# Designing a minibinder against Immunity protein 42

The target is Immunity protein 42 from Chromobacterium.

Target sequence: MEVINMVFGDPNNFAILIDCLPGWSTDGGYKNGIFHFLMGRVIFPPNSSVATLSGDLYCLLNGALANPACDEDLFSMVASDAFVFMLRSMLPELAGANELIADDFVPTDLYEASTYNLEESGCYVFAIENNGLVRILGADVRMVEKNDFKWEDGVVEVFVEKEDLRCIISGVEGYLSSLN

Starting binder: MDKDIKTLKQIIKIAEIFLESDATSSSRVRSLKNLADHFLETADSDSEEFEELKEKLDELIEEMEEKQKEKQ

Here is the predicted structure of the unmutated complex.
Amino acid sequence: MEVINMVFGDPNNFAILIDCLPGWSTDGGYKNGIFHFLMGRVIFPPNSSVATLSGDLYCLLNGALANPACDEDLFSMVASDAFVFMLRSMLPELAGANELIADDFVPTDLYEASTYNLEESGCYVFAIENNGLVRILGADVRMVEKNDFKWEDGVVEVFVEKEDLRCIISGVEGYLSSLN
Amino acid sequence: MDKDIKTLKQIIKIAEIFLESDATSSSRVRSLKNLADHFLETADSDSEEFEELKEKLDELIEEMEEKQKEKQ
């Protein structure tokens, strides 16, 4: 019985695409392959570079997708404003907030939902919840270097039940465990 | 660029990676076909470029199926 095990979740809303490629898994004995978020019919990152899959799983288990902060204000904020706020709280220079970086600024990863593979390609994802529904926001922040860039055009938004996210992450974990 | 075209191009790149890596197991071929079918059911594009990309993906999937049979 072969089971579809590359895509976990709903590819038209939120899903994780993961596939271990044996030919890529030679350095250090780690399992390597492709890793993407499928969000609102957009694939992050937009290209498939070599991912160290255990690193991406670590990020899933310890990040805001698994453990979203409850924040009613960020949950109802305009999507682009919420994304920029959360990006600025972690990496203000990427959000163009040089004037807002004080000497006593302390970055936070409270909202960070992206993984190593996404961030290596310049894609950042944040998550927050309200009453068991998780708001997930993502963008390719390298697009900020383009003329005419507007956050409203670059930010993707999806909403997923917290329990569905737990099932998705558990499925990815089970997939990687099965490879041993 | 059309969002549907961007996504279809990425699905094509995944197929190309599987071929290049000789990763053409039946589960991979089925997963890729299901992803593509799911995406195409809801796509809005009917441009000439989009139709050409659909045909390209069909050709890649056939090539994956041929490589799968060669390994049998």
């Amino acid at each position: 019985m072969e089971v579809i095990n590359m895509v976990f979740g709903d590819p038209n809303n939120f899903a994780i695409l993961i596939d271990c490629l044996p030919g890529w898994s030679t350095d250090g004995g780690y399992k390597n392959g492709i890793f993407h978020f499928l969000m609102g019919r957009v694939i992050f990152p937009p290209n498939s570079s070599v991912a160290t899959l255990s690193g991406d799983l670590y990020c899933l288990l310890n990040g805001a997708l698994a453990n979203p902060a409850c924040d009613e204000d960020l949950f109802s904020m305009v999507a682009s404003d919420a994304f920029v706020f959360m990006l600025r709280s972690m990496l203000p220079e990427l959000a163009g907030a040089n004037e807002l970086i004080a000497d006593d600024f302390v970055p936070t990863d409270l909202y960070e939902a992206s993984t190593y593979n996404l961030e290596e390609s310049g894609c950042y994802v944040f998550a927050i919840e309200n009453n068991g529904l998780v708001r997930i926001l993502g963008a390719d922040v390298r697009m900020v270097e383009k003329n005419d860039f507007k956050w409203e055009d670059g930010v993707v938004e999806v909403f997923v039940e917290k329990e569905d996210l737990r099932c998705i992450i558990s499925g990815v974990e089970g997939y990687l465990s099965s490879l041993n | 660029m059309d969002k549907d075209i961007k996504t279809l191009k990425q699905i094509i790149k995944i197929a190309e990676i599987f071929l290049e890596s000789d990763a053409t197991s039946s589960s991979r071929v089925r997963s890729l076909k299901n992803l593509a079918d799911h995406f195409l059911e809801t796509a809005d594009s009917d441009s000439e470029e989009f139709e050409e990309l659909k045909e390209k993906l069909d050709e890649l999937i056939e090539e994956m199926e041929e490589k799968q049979k060669e390994k049998q």

All structures and outcomes here are computed from predicted binding interfaces, not measured.

## The target's N-terminal loop and Asp19

With Ser27→Pro/Arg30→Ser in helix 2, the binder is predicted to underperform the starting sequence. Arg30 rests against target Ile4, whereas serine finds no lasting partner, and Pro27 only grazes Ile4. The lost contact may be responsible, or proline may disturb the helix. The starting design remains the parent sequence.

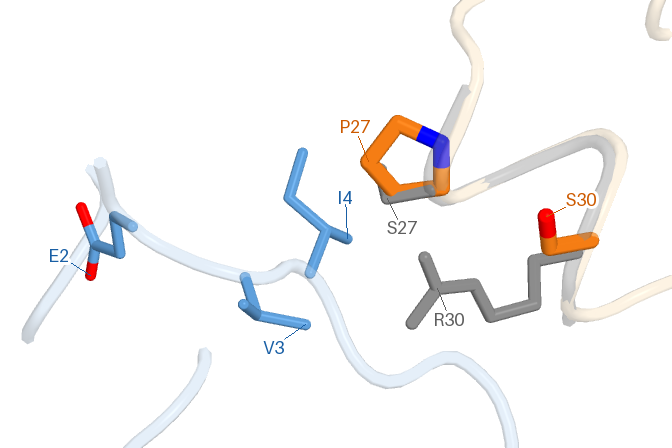
Ser27→Pro/Arg30→Ser beside target Glu2, Val3 and Ile4, with old side chains in gray, new ones in orange and target residues in blue. In every panel, a dashed line is a polar contact in that particular model; a bond that most other predictions lack is treated as absent in the text.

For Phe18→His/Thr42→Gly, predicted binding rises sharply. In helix 1, Phe18 lies against target Met6, Leu21 and Ile34, but also against the charged Asp19. Histidine keeps the Met6 contact and hydrogen-bonds to Asp19, plausibly a better match for this partly polar patch. In helix 2, Gly42 gives up threonine's hydrogen bonds to target Asn12 and Arg41. Neither mutation can be credited alone, and both enter the parent sequence.

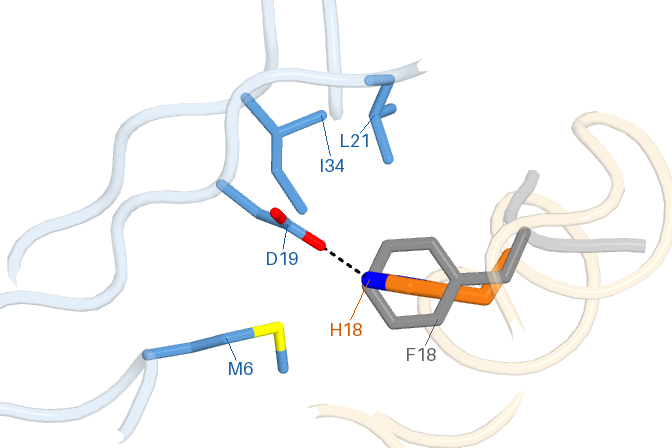
Phe18→His among target Met6, Asp19, Leu21 and Ile34.

Asp4→Trp/His18→Asn is a large predicted regression from the parent sequence and is discarded. Early in helix 1, tryptophan replaces a salt bridge to target Arg41 with simple packing. Asn18 still hydrogen-bonds to target Asp19 but loses touch with Met6, suggesting that the hydrogen bond alone may not suffice.

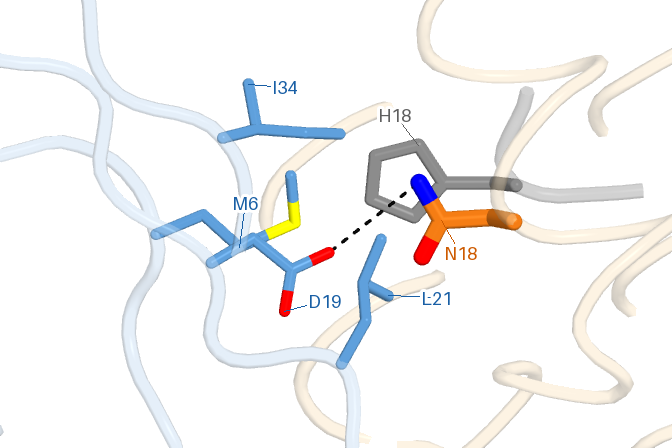
His18→Asn with target Met6, Asp19, Leu21 and Ile34.

Carrying Ser31→Thr/Leu35→Val/Ala43→Leu, the binder is expected to fall far short of the parent sequence, which is retained. In helix 2, Ser31 hydrogen-bonds to target Asn5 and the Met6 backbone, while threonine merely lies against Met6 and Val7. The shorter Val35 loses leucine's contact with target Pro11, and loop residue 43 remains peripheral. Two β-branched residues, which generally favor helices less, may fit this segment poorly.

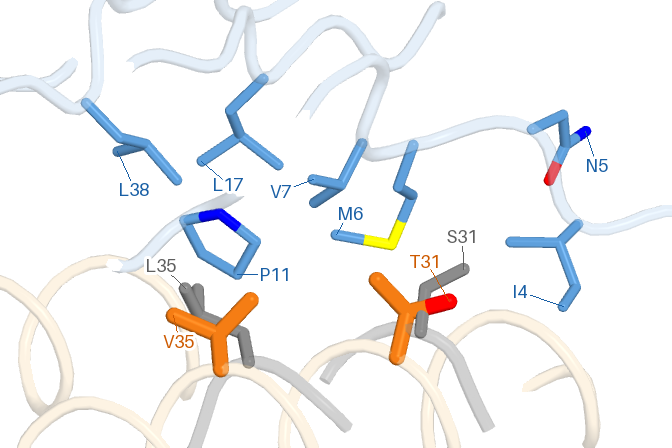
Ser31→Thr/Leu35→Val near target Asn5, Met6, Val7 and Pro11.

## Around target Arg41 and Ile43

For Thr7→Val/Gln10→Ile/Phe39→Asp, computed binding drops steeply, and the variant is set aside. In the parent sequence, Thr7 and Gln10 of helix 1 meet target Ile43, Thr7 also bonds to the target Arg41 backbone, and Phe39 of helix 2 leans on that arginine. The variant cannot be placed reliably on the target, so no new contacts are available to explain the loss.

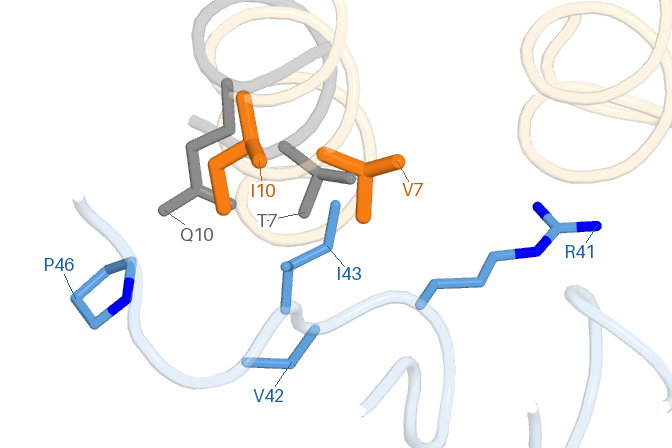
Thr7→Val/Gln10→Ile with target Arg41, Val42, Ile43 and Pro46.

Asp4→Lys/Gln10→Leu/Leu35→Ile is modelled as a major step back and is not kept. Leu10 spreads across target His36, Ile43 and the Pro46–Ser48 loop, and Ile35 trades target Pro11 for Val7, Leu17 and Leu38. Lys4, however, loses the salt bridge to target Arg41 and may be repelled by it. The broader hydrophobic contact apparently does not compensate.

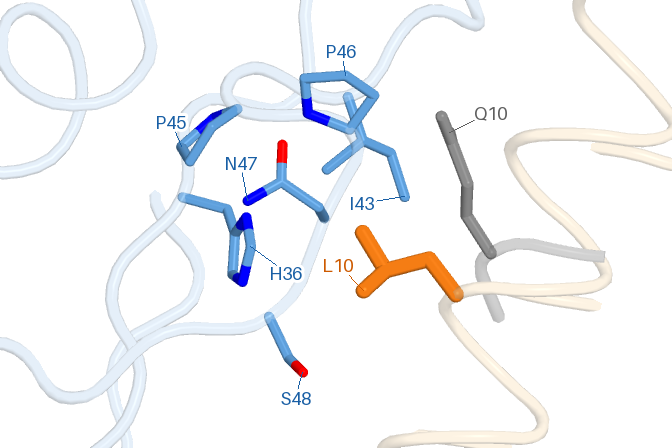
Gln10→Leu against target His36, Ile43, Pro46, Asn47 and Ser48.

## Target Asp19 and Cys20

With Gln10→Asn/Arg28→Lys, predicted binding is much weaker than that of the parent sequence, which stands. The shorter Asn10 retains target Pro46 but loses Ile43. In helix 2, Lys28 reproduces arginine's contacts, including the salt bridge to target Asp19 and the hydrogen bond to the Cys20 backbone. The cost may lie at position 10 or farther along helix 1, where Ser21 loses its hydrogen bond to target Trp24.

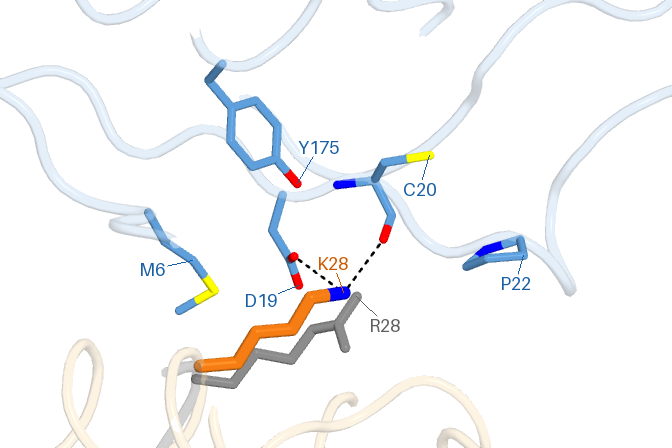
Arg28→Lys near target Met6, Asp19, Cys20 and Pro22.

The prediction for His18→Tyr/Arg28→Trp/Arg30→Lys is a steep fall in binding, so these mutations are dropped. Tyr18 hydrogen-bonds to target Asp19 and covers its hydrophobic neighbors, while position 30 contributes little before or after. Trp28 keeps only target Met6, forfeiting the Asp19 salt bridge and the Cys20 backbone bond. Removing the positive charge beside that aspartate is a plausible cause.

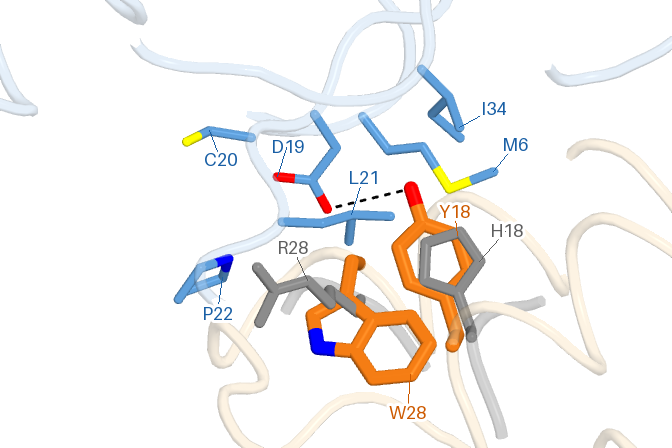
His18→Tyr/Arg28→Trp with target Met6, Asp19, Cys20, Leu21 and Ile34.

## Target Pro11, Asn12 and Arg41

Ile11→Tyr/Phe39→Asp is a severe computed regression and leaves the parent sequence unchanged. Position 11, in helix 1, hardly reaches the target with either side chain. Asp39 loses both phenylalanine's packing against target Arg41 and its backbone hydrogen bond to that residue. Although aspartate could in principle pair with arginine, no salt bridge forms, suggesting that this site prefers nonpolar bulk.

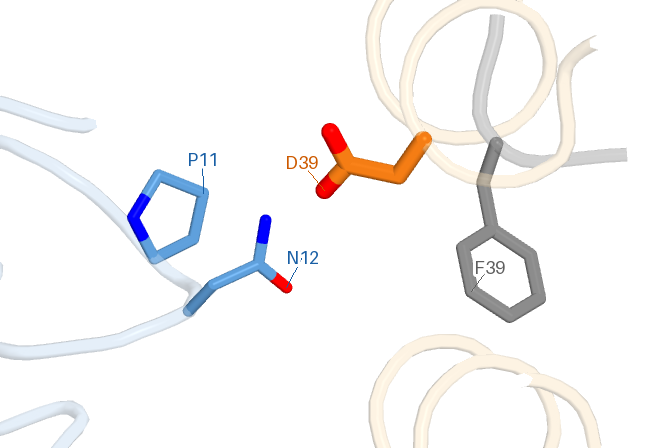
Phe39→Asp near target Pro11 and Asn12, with the old binder superimposed on the new pose.

With Arg30→Ser/Gly42→Ala, the binder is predicted to match the parent sequence without replacing it. Arg30 now only brushes target Val3, so serine has little to lose, and Ala42, like glycine, makes only glancing contact near target Arg41. Both positions appear marginal in this background.

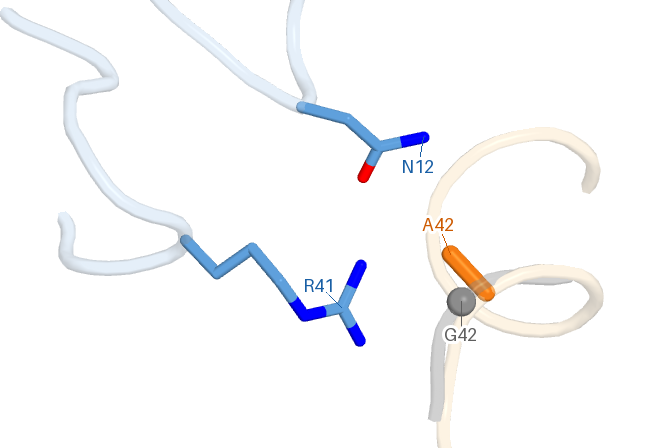
Gly42→Ala beside target Asn12 and Arg41.

For Asp4→Phe/Leu32→Val/Phe39→Leu, expected binding is essentially flat, and the parent sequence stays. Phe4 lies against target Arg41 in place of the salt bridge, and Val32 in helix 2 largely withdraws from target Met6. Leu39 preserves nonpolar contact with target Arg41 and adds Pro11. The salt bridge thus seems dispensable here, although new contacts from binder Lys3 to target Val42, Asp153 and Val156 may offset some losses.

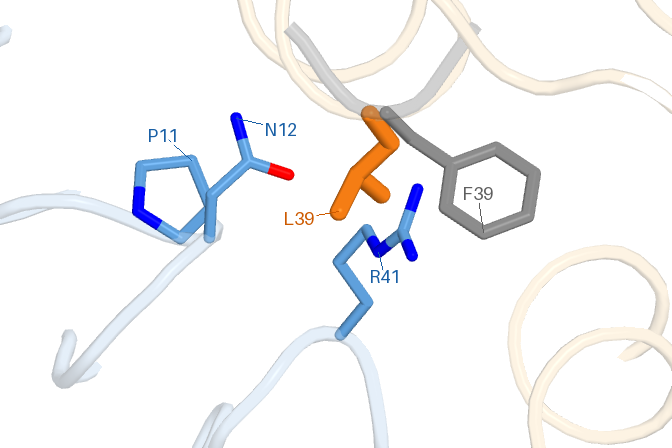
Phe39→Leu with target Pro11, Asn12 and Arg41.

## The target surface along helix 1

Gln10→Met/His18→Trp/Leu32→Lys is a large predicted setback and is rejected. Met10 makes the same broad contacts as leucine did, and Trp18 keeps histidine's interactions with target Met6 and Asp19. Lys32, however, abandons target Met6. Placing a charge in a hydrophobic position may be costly, as may the bulk of tryptophan, but the effects cannot be separated.

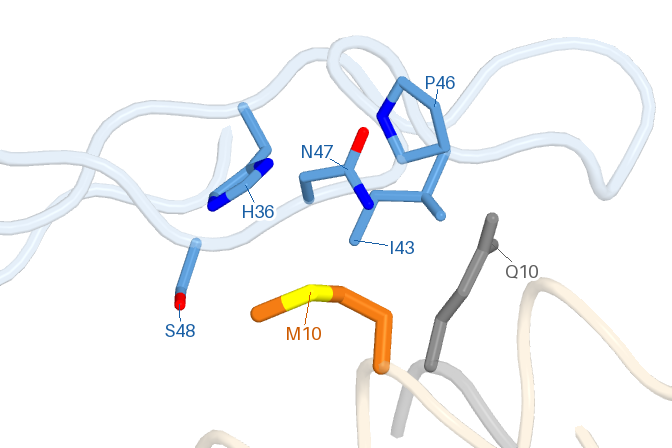
Gln10→Met against target His36, Ile43, Pro46, Asn47 and Ser48.

With Ile17→Leu/Arg28→Lys, the binder is modelled as binding far less well than the parent sequence, which is kept. In helix 1, Leu17 stays on target Trp24 but exchanges Ser48 for Leu21. Lys28 again preserves arginine's contacts, and Ser21 again loses its bond to target Trp24. The contacts do not readily explain so large a drop, but both Lys28 variants fare badly, hinting that arginine's flat guanidinium group offers more than charge.

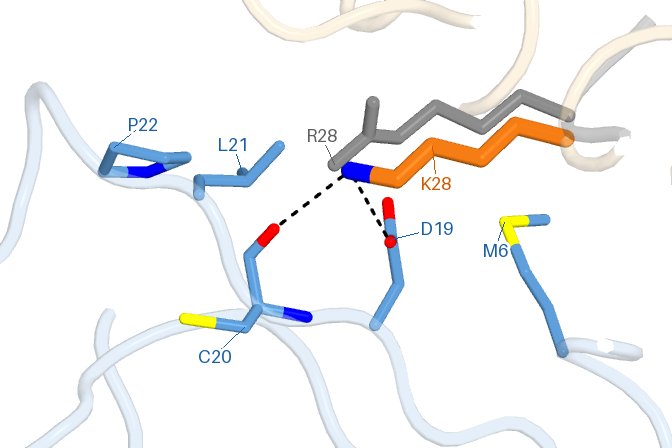
Arg28→Lys with target Met6, Asp19, Cys20, Leu21 and Pro22.

For Gln10→Ser/Lys13→Glu/His38→Thr, predicted binding goes up, and all three mutations join the parent sequence. Ser10 retains target Ile43 and gains a hydrogen bond to the Pro46 backbone. One helical turn away, Lys13 has no stable partner, whereas glutamate hydrogen-bonds to target Asn47 and the Ser48 backbone. In helix 2, Thr38 keeps target Pro11 but loses a backbone bond to Asn12. The new polar bonds to the target loop are a likely, though not isolated, source of the gain.

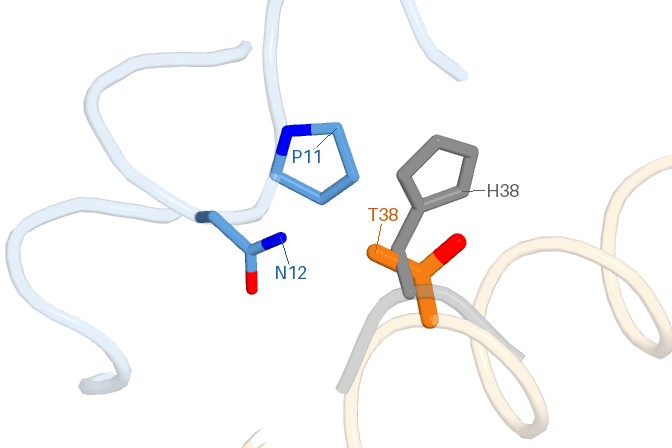
His38→Thr beside target Pro11 and Asn12.

Ser21→Glu/Ser26→Ala brings no appreciable computed change from the new parent sequence and is not adopted. Late in helix 1, Glu21 keeps serine's hydrogen bond to target Trp24 and also rests against that residue, but a few contacts elsewhere lapse. Position 26, in helix 2, has no lasting target partner in either form.

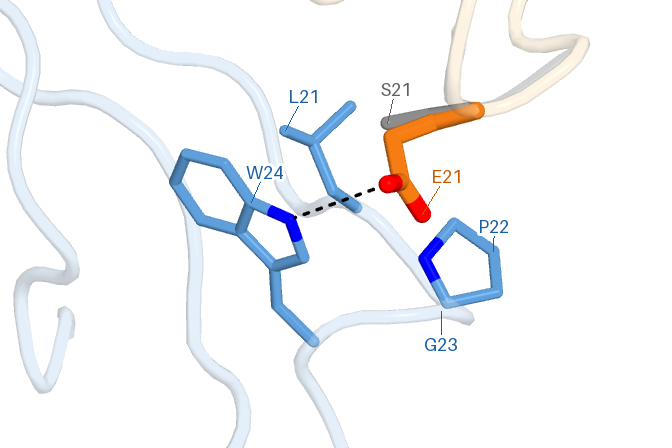
Ser21→Glu near target Leu21, Pro22, Gly23 and Trp24.

With Thr7→Leu/Arg30→Ala, the binder is expected to perform about as well as the parent sequence, which is retained. Leu7 loses threonine's hydrogen bond to the target Arg41 backbone but lies against both Arg41 and Ile43, so nonpolar contact may substitute for the bond. Neither arginine nor alanine at position 30 engages the target steadily.

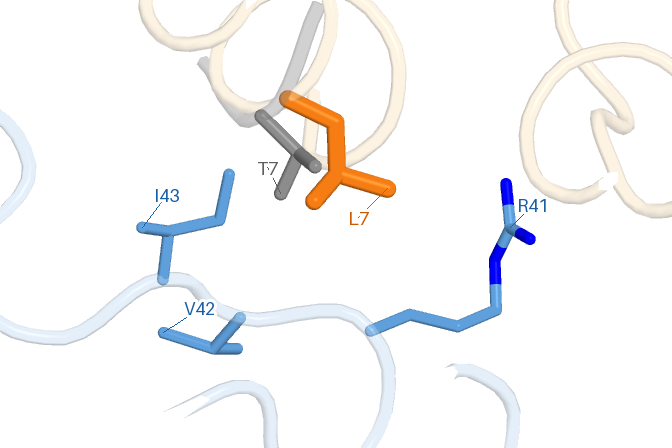
Thr7→Leu with target Arg41, Val42 and Ile43.

## The interface as a whole

The best design carries Gln10→Ser/Lys13→Glu/Phe18→His/His38→Thr/Thr42→Gly. It is predicted to bind far better than the starting design, and its interface is modelled with confidence.

Final binder: MDKDIKTLKSIIEIAEIHLESDATSSSRVRSLKNLADTFLEGADSDSEEFEELKEKLDELIEEMEEKQKEKQ

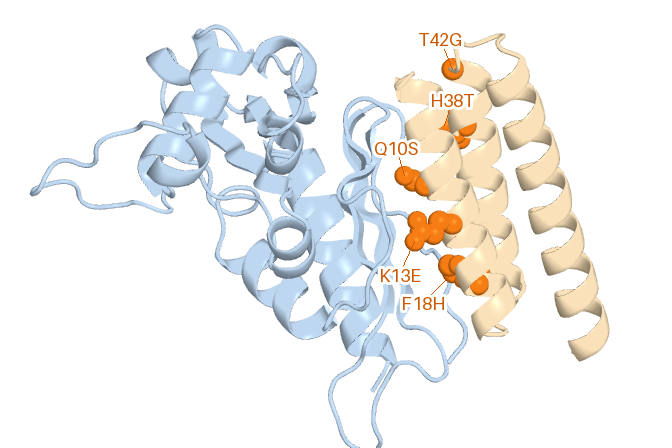
The final complex, with the target in pale blue, the binder in pale orange and side chains that differ from the start as orange spheres.

The predictions favor a binder that combines packing with well-placed hydrogen bonds, although each preference is inferred from mutations made in combination. Around target Met6 and Asp19, they favor histidine at binder position 18, arginine at 28 and serine at 31. Along the target's Pro46–Ser48 loop, they favor polar residues that reach the backbone, namely serine at 10 and glutamate at 13. Binder Ile17 and Leu35 supply nonpolar contact with target Trp24 and Pro11, respectively, and position 39 suits phenylalanine or leucine against target Arg41.

Binder positions 7, 21, 26, 30 and 42 tolerate some substitution in the improved designs. The predictions argue against aspartate at 39, lysine at 4 or 32, β-branched residues at 31 and 35, and replacing His18 or Arg28. Extra contact alone is a poor guide, since the variants with broadly packed leucine or methionine at position 10 are both predicted to bind far worse.